Side-chain replacements in a minibinder against a Rhodospirillales diguanylate cyclase

The target was a diguanylate cyclase from Rhodospirillales.

Target sequence: MAELLERIGELERLAITDELTGLLNRRGFQAELKRALSSASRYGEQGVLIYIDLDGFKPINDTYGHAAGDEVLRRVAGLLRDNTRDTDYVGRMGGDEFAVLLTRATWEDGLSRTEAMDRLLNASCSNWQGRVIKIGASLGLQAYGSMDDGQELLGRADAAMYQTKRMRADLTGKRAIA

Starting minibinder sequence: SRRERILAQIRATKNSANDSQLEIFRVKLRIRAAGEMTEEDRAELERLKDAKARDLARVKRLQAQL

The two are predicted to dock like this:
């Protein structure tokens, strides 16, 4: 009995956790987001969804190898975990994408914390084999509350991330030509 | 109802401030990519920060009407 319960718990943890960073994986994060939106609808709670995409992550892997990229991902995960509360959720959505859910946060507090996170990530670096790798991140946010529809919220976040990725690609293309 | 109209205005104003903040992040990305802040970048950031500040103030005024 006790051995089966322990194994079930381990399998559940593996199903919702990113092995590299120890953060929630996409599935685990989306489950917590669904719960938060339900609580917002039921109890009038509010919060902020933050989406994070790393700038220049592929070039880091191409230049220094995947082990270096993995260290950058671990460093980012640590920064996010150390700068969120027990009631917040942090996930790695895949590749170089992260998400943070600030629960029971006023819109003003969430906006302030998002600006602080933007400064933190973009002022940080990872140290790998004696080399300093600067971290660059592109953030987006969507506040939510009792009046928000979950599909609409995710759609706005996706649109914002898409626009940022296109801008980054355009800037890289202009530089490559020069 | 009046309350529903005010809540809708608050939501729209928060979305507007959120859009301004997203554009601030995009301007910062352009600055990082360029390695320098131009006069045009500084002016754009000031415009966006002012727009966000006006929206934040409007949200507070609307909330006081509930």
């Amino acid at each position: 009995m006790a051995e089966l319960l322990e194994r079930i718990g381990e399998l559940e943890r593996l199903a919702i956790t990113d092995e590299l960073t120890g953060l929630l994986n996409r599935r685990g994060f989306q489950a917590e987001l669904k719960r938060a939106l339900s609580s917002a609808s039921r109890y009038g709670e509010q919060g902020v969804l933050i989406y994070i995409d790393l700038d220049g992550f592929k070039p880091i892997n191409d230049t220094y190898g995947h082990a270096a990229g993995d260290e950058v991902l671990r460093r980012v995960a640590g920064l996010l975990r150390d700068n969120t509360r027990d009631t917040d959720y942090v996930g790695r959505m895949g590749g170089d994408e992260f998400a943070v859910l600030l629960t029971r946060a006023t819109w003003e507090d969430g906006l302030s914390r998002t600006e602080a996170m933007d400064r933190l990530l973009n002022a940080s670096c990872s140290n790998w084999q004696g080399r300093v790798i600067k971290i660059g991140a592109s953030l987006g946010l969507q506040a939510y509350g009792s009046m928000d529809d979950g599909q609409e919220l995710l759609g706005r976040a996706d649109a914002a991330m898409y626009q940022t990725k296109r801008m980054r690609a355009d800037l890289t293309g202009k530089r490559a030509i020069a | 109802s009046r309350r529903e109209r005010i809540l809708a205005q608050i939501r729209a104003t928060k979305n507007s401030a959120n859009d301004s903040q997203l554009e601030i992040f995009r301007v910062k990305l352009r600055i990082r990519a360029a390695g320098e802040m131009t006069e045009e970048d500084r002016a754009e950031l000031e415009r966006l920060k002012d727009a966000k500040a006006r929206d934040l103030a409007r949200v507070k005024r609307l909330q006081a009407q509930l």

All structures and outcomes described here were computed, and no affinity was measured.

The first variant, R11→K + N15→H, gave a predicted gain over the starting design. Both positions lay on the binder's first helix. K11 kept the salt bridge to target E152 but lost the arginine's hydrogen bond to the backbone of target M147. Whereas N15 had only grazed target R156, H15 rested against it and formed a hydrogen bond. This fuller contact may have helped, although neither replacement was tested alone. The variant became the working design.

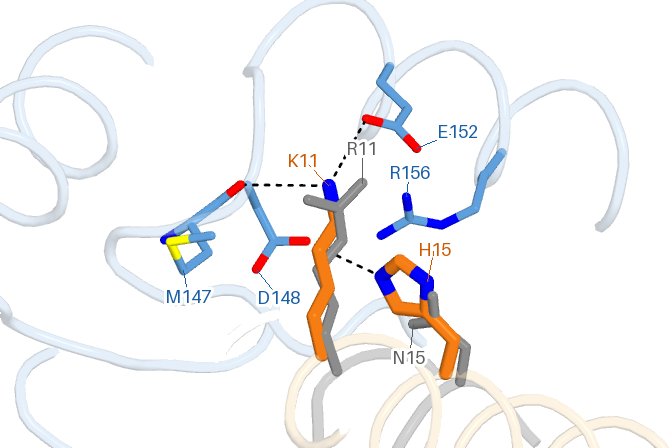
R11→K + N15→H near target M147, D148, E152 and R156, with old side chains in gray, new ones in orange and target residues in blue. The close-ups each come from a single predicted structure, whose polar contacts are dashed; some don't hold up in repeat predictions, and the text doesn't count them.

K28→R, farther along the same helix, left predicted affinity essentially unchanged. The lysine had paired with target D118. The arginine reached both E115 and D118 on the target but also came close to its R119, so repulsion may have offset the added salt bridge. K28 was retained.

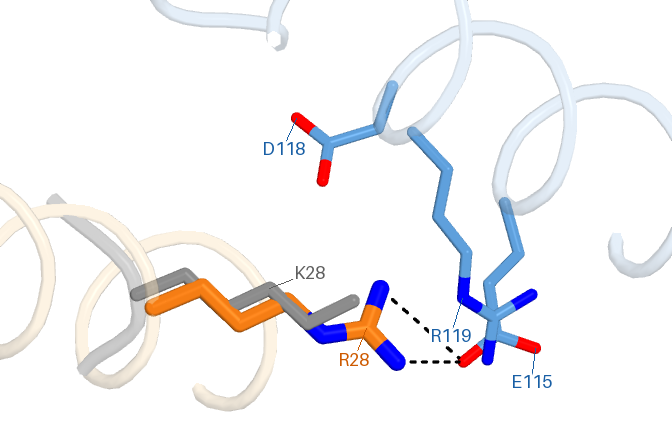
K28→R with target E115, D118 and R119.

F25→A + R32→H caused a large predicted loss, and no reliable binding pose emerged. Binder F25 had lain against target T114, D118 and L139, while R32 had formed a salt bridge with target D55 and a hydrogen bond to the A137 backbone. Alanine removes the aromatic ring, and histidine is shorter than arginine and usually uncharged, so either could have been responsible.

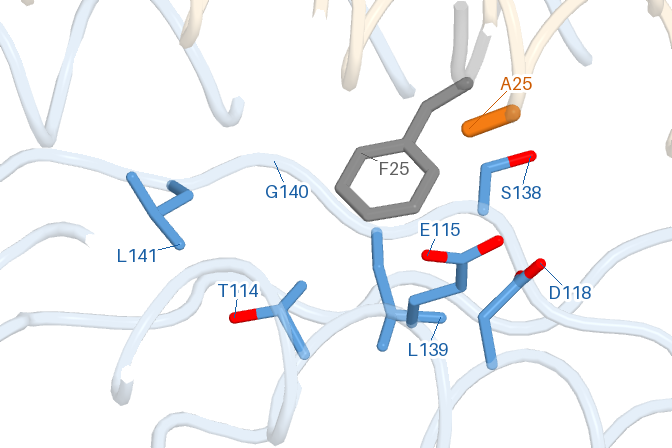
F25→A amid target T114, E115, D118, L139 and L141.

H15→D + L22→Y came out far behind in the prediction, with no dependable placement of the binder. H15 had bonded to target R156, and L22 had fitted against target G140, L141 and A160. Tyrosine may have been too bulky for that site, or aspartate may have been repelled by nearby target E152. The two effects could not be separated.

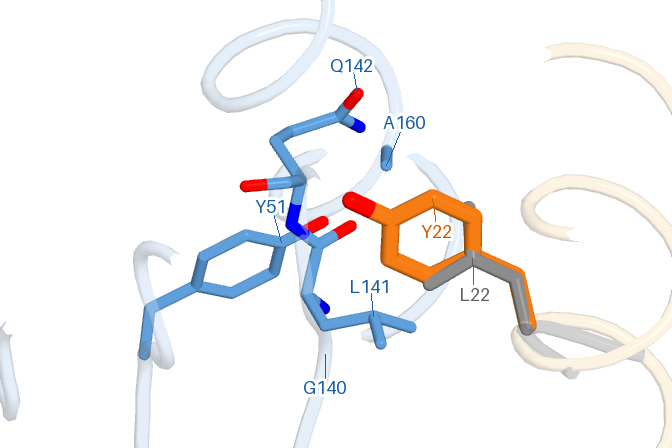
L22→Y, overlaid on the earlier design's pose, near target G140, L141 and A160.

With A17→R, predicted affinity was much lower and the model could not settle on a complex. The binder's alanine had sat directly against target W107. A methyl group allows a helix to approach an aromatic ring closely, and there was probably too little room for a long, charged side chain.

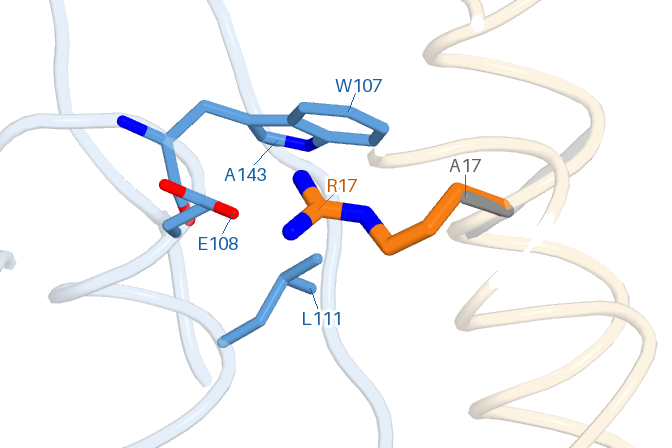
A17→R, overlaid on the earlier design's pose, near target W107, E108, L111 and A143.

N18→R also produced a large predicted loss and left the pose uncertain. Binder N18 had hydrogen-bonded to the backbone of target L141 and A143 and touched Q142 between them. A short amide is well suited to the exposed backbone of a strand, and arginine presumably could not reproduce that geometry.

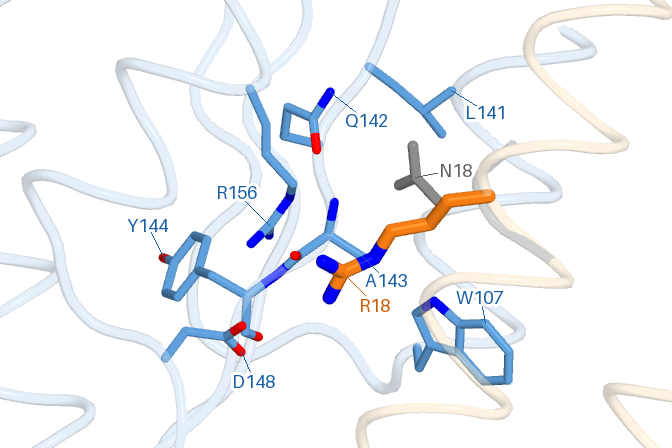
N18→R, overlaid on the earlier design's pose, beside target W107, L141, Q142 and A143.

R30→L made no appreciable difference to the prediction. The arginine had touched target M167, and the leucine touched both M167 and L171, while neighboring binder L29 lost its own contact with L171. Nonpolar contact thus appeared to be redistributed rather than increased. R30 was kept.

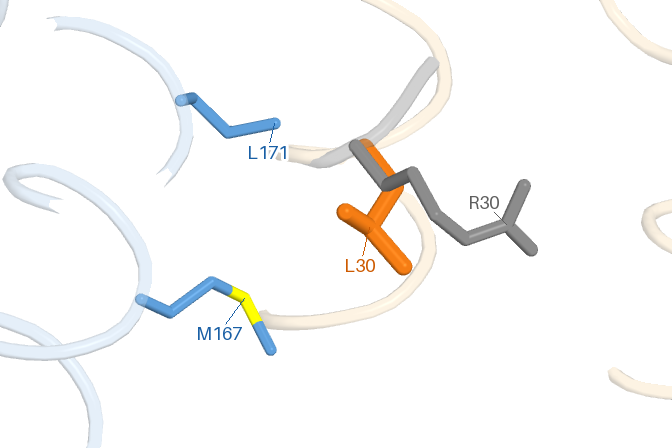
R30→L with target M167 and L171.

For N18→M + Q21→K, predicted affinity was far lower, and no credible complex was obtained. Methionine cannot make the side-chain hydrogen bonds that binder N18 had made to the target strand. Lysine introduced a charge where binder Q21 had rested on nonpolar target L141. Both were plausible causes.

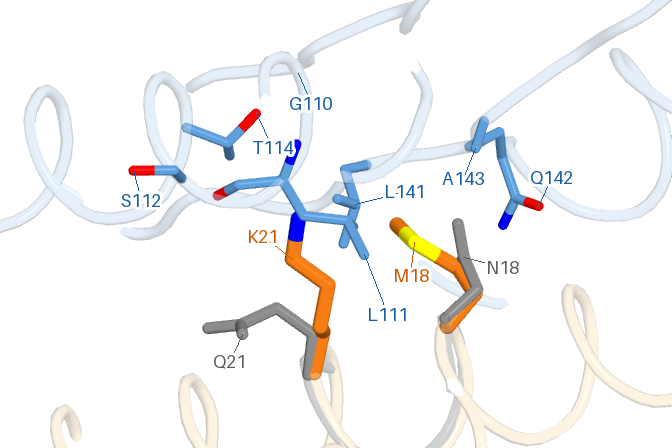
N18→M + Q21→K, overlaid on the earlier design's pose, near target L111, T114, L141, Q142 and A143.

R30→K + L56→E fell far behind in the prediction and yielded no trustworthy pose. Binder R30 had touched target M167, and L56, on the second helix, had lain against target W107 and E108. Because position 30 had accepted leucine, the likelier cause was E56, which replaced a nonpolar contact and would have brought like charges together at target E108.

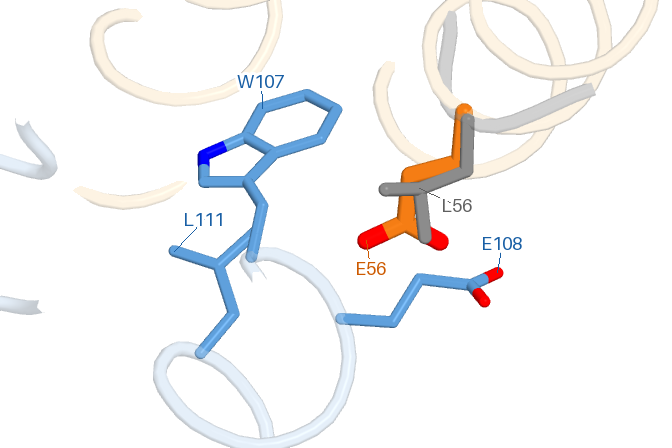
L56→E, overlaid on the earlier design's pose, near target W107, E108 and L111.

L29→I + L56→D resulted in a predicted loss. Binder L29 had contacted target M167, R168 and L171, whereas I29 contacted D118 and M167. D56 made no stable contact with the target. The binder shifted, so that its K14 and A17 left target W107 and its N18 lost a hydrogen bond to the L141 backbone. This again suggested that an acid was poorly suited to position 56, though I29 may have contributed.

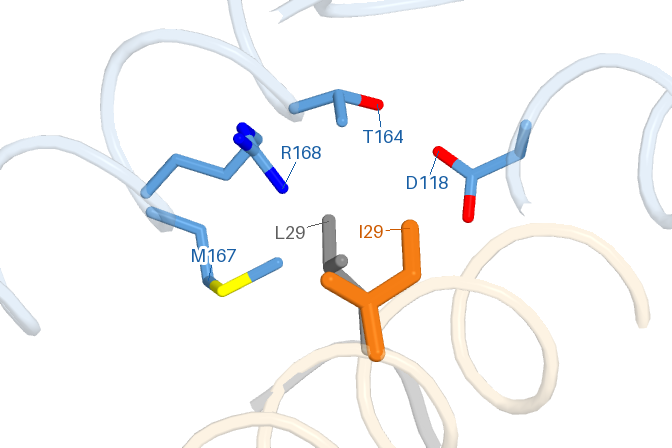
L29→I, with the old binder overlaid on the new pose, near target D118, T164, M167 and R168.

Predicted affinity was lower with H15→F. The phenyl ring still lay against target R156 but could not form the histidine's hydrogen bond, and binder R26 lost contact with target Q163. Position 15 therefore seemed to need a polar group more than an aromatic surface.

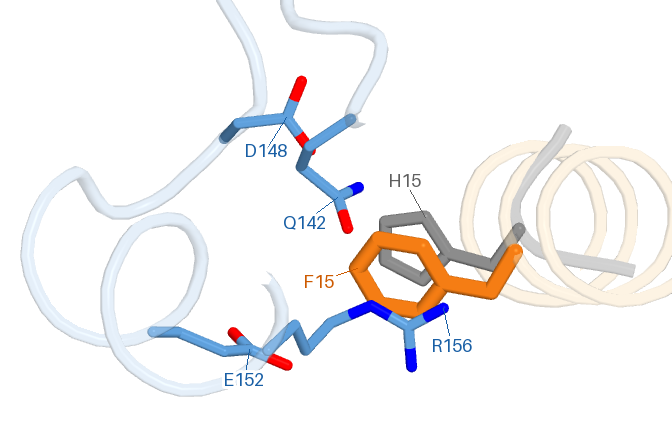
H15→F with target Q142, D148, E152 and R156.

Q21→F gave a large predicted gain. The glutamine had touched only target L141, whereas the phenylalanine reached a nonpolar patch formed by target V48, W107, L111, L141 and A143. The pose also shifted. Binder K14 left target W107 to form a salt bridge with D148 and a hydrogen bond to the S146 backbone, and binder N18 came against W107. Binder L7 lost contact with target M147, and H15 exchanged its side-chain hydrogen bond to target R156 for one to E152. The gain could have reflected this repositioning as well as burial of the ring. This variant became the working design.

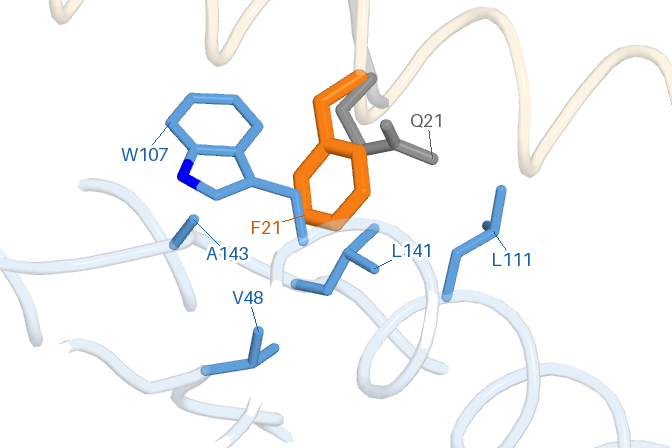
Q21→F, with the old binder overlaid on the new pose, amid target V48, W107, L111, L141 and A143.

K11→M + L29→M came out behind the new working design in the prediction. M11 only brushed the target and could not replace the lysine's salt bridge to target E152. M29 kept the leucine's contact with target M167 but traded D118 for T164 and R168. The missing salt bridge was a reasonable explanation, although an effect of M29 could not be excluded.

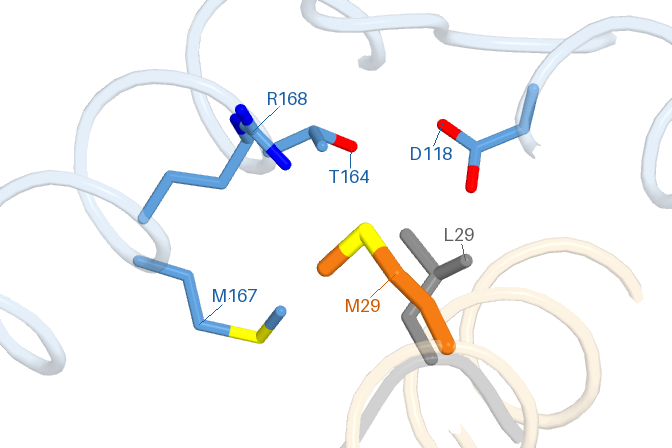
L29→M with target D118, T164, M167 and R168.

H15→N + L22→Q was roughly neutral in the prediction. N15 gave up the histidine's hydrogen bond to target E152 but added one to R156. Q22 preserved the leucine's contacts with target L141 and A160 and bonded to the L141 backbone. Side chains of similar size apparently served comparably here, and the working design was unchanged.

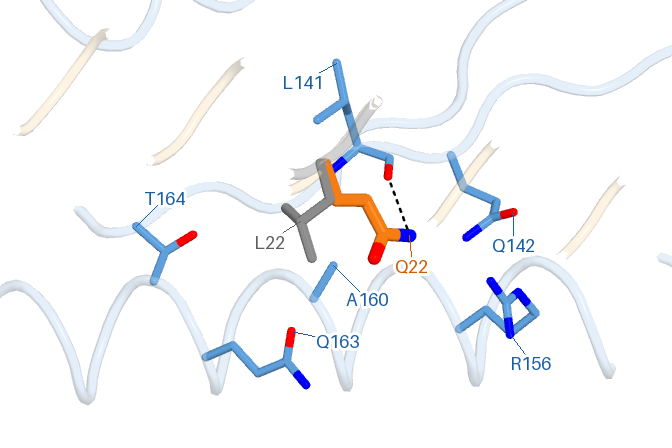
L22→Q with target L141, Q142, A160 and T164.

A17→W + L56→A led to a large predicted loss. W17 kept the alanine's contact with target W107 and also reached A143, but A56 no longer touched W107 as the leucine had. Binder N18 and K52 also lost contact with W107, and binder K14 lost its salt bridge to target D148. Bulk at position 17 may have pushed the binder away, as inferred for arginine, and shortening residue 56 may have added to the loss.

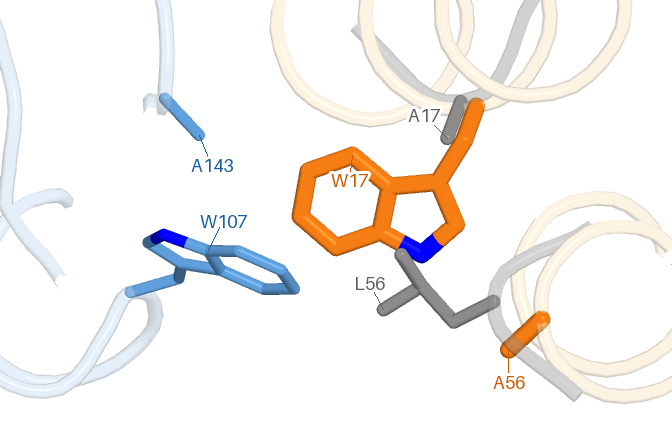
A17→W + L56→A with target W107 and A143.

H15→N + F21→N came out about level with the working design in the prediction. N15 again bonded to target R156 in place of E152. N21 touched only target W107, giving up the rest of the patch that the phenylalanine had covered. Binder L7 regained contact with target M147, while binder K52 lost contact with target W107. The contacts did not explain why so much nonpolar packing could be removed at no evident cost, and the result cautioned against treating F21 as essential. The pair was not adopted.

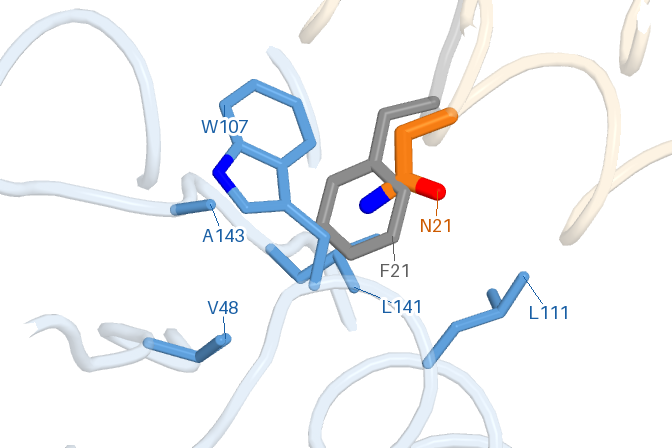
F21→N with target V48, W107, L111, L141 and A143.

The best design overall carried R11→K + N15→H + Q21→F. It came out far ahead of the starting design in the prediction, and its interface was modelled with confidence.

Final minibinder sequence: SRRERILAQIKATKHSANDSFLEIFRVKLRIRAAGEMTEEDRAELERLKDAKARDLARVKRLQAQL

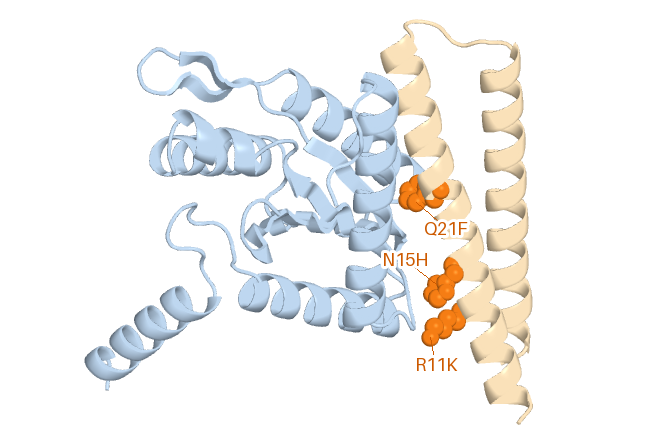
The final complex, with the target in pale blue, the binder in pale orange and side chains that differ from the start as orange spheres.

Taken together, the predictions favored a first helix that fitted closely against target W107 and the L141–A143 strand. This meant a small side chain at binder position 17, a short amide at 18, and leucine or the similarly sized glutamine at 22. At 21, phenylalanine was strongly preferred to glutamine on the target's nonpolar patch, although asparagine performed comparably when accompanied by N15. Binder F25 against target L139, L29 against M167 and L56 against W107 supplied further nonpolar contact, but these were only ever replaced alongside another residue, so their individual importance remained uncertain.

Around this core, the predictions favored a positive charge at binder position 11 for target E152, and histidine or asparagine at 15 for target R156. Binder K14 paired with target D148, and binder R32 with target D118. Positions 28 and 30 tolerated arginine and leucine, respectively, without benefit. The clearest things to avoid, by prediction, were a large side chain at 17, arginine at 18 and phenylalanine at 15. Paired replacements also argued, less directly, against methionine at 11 or 18, aspartate at 15, lysine at 21, tyrosine at 22, alanine at 25, histidine at 32, and an acidic or very small residue at 56.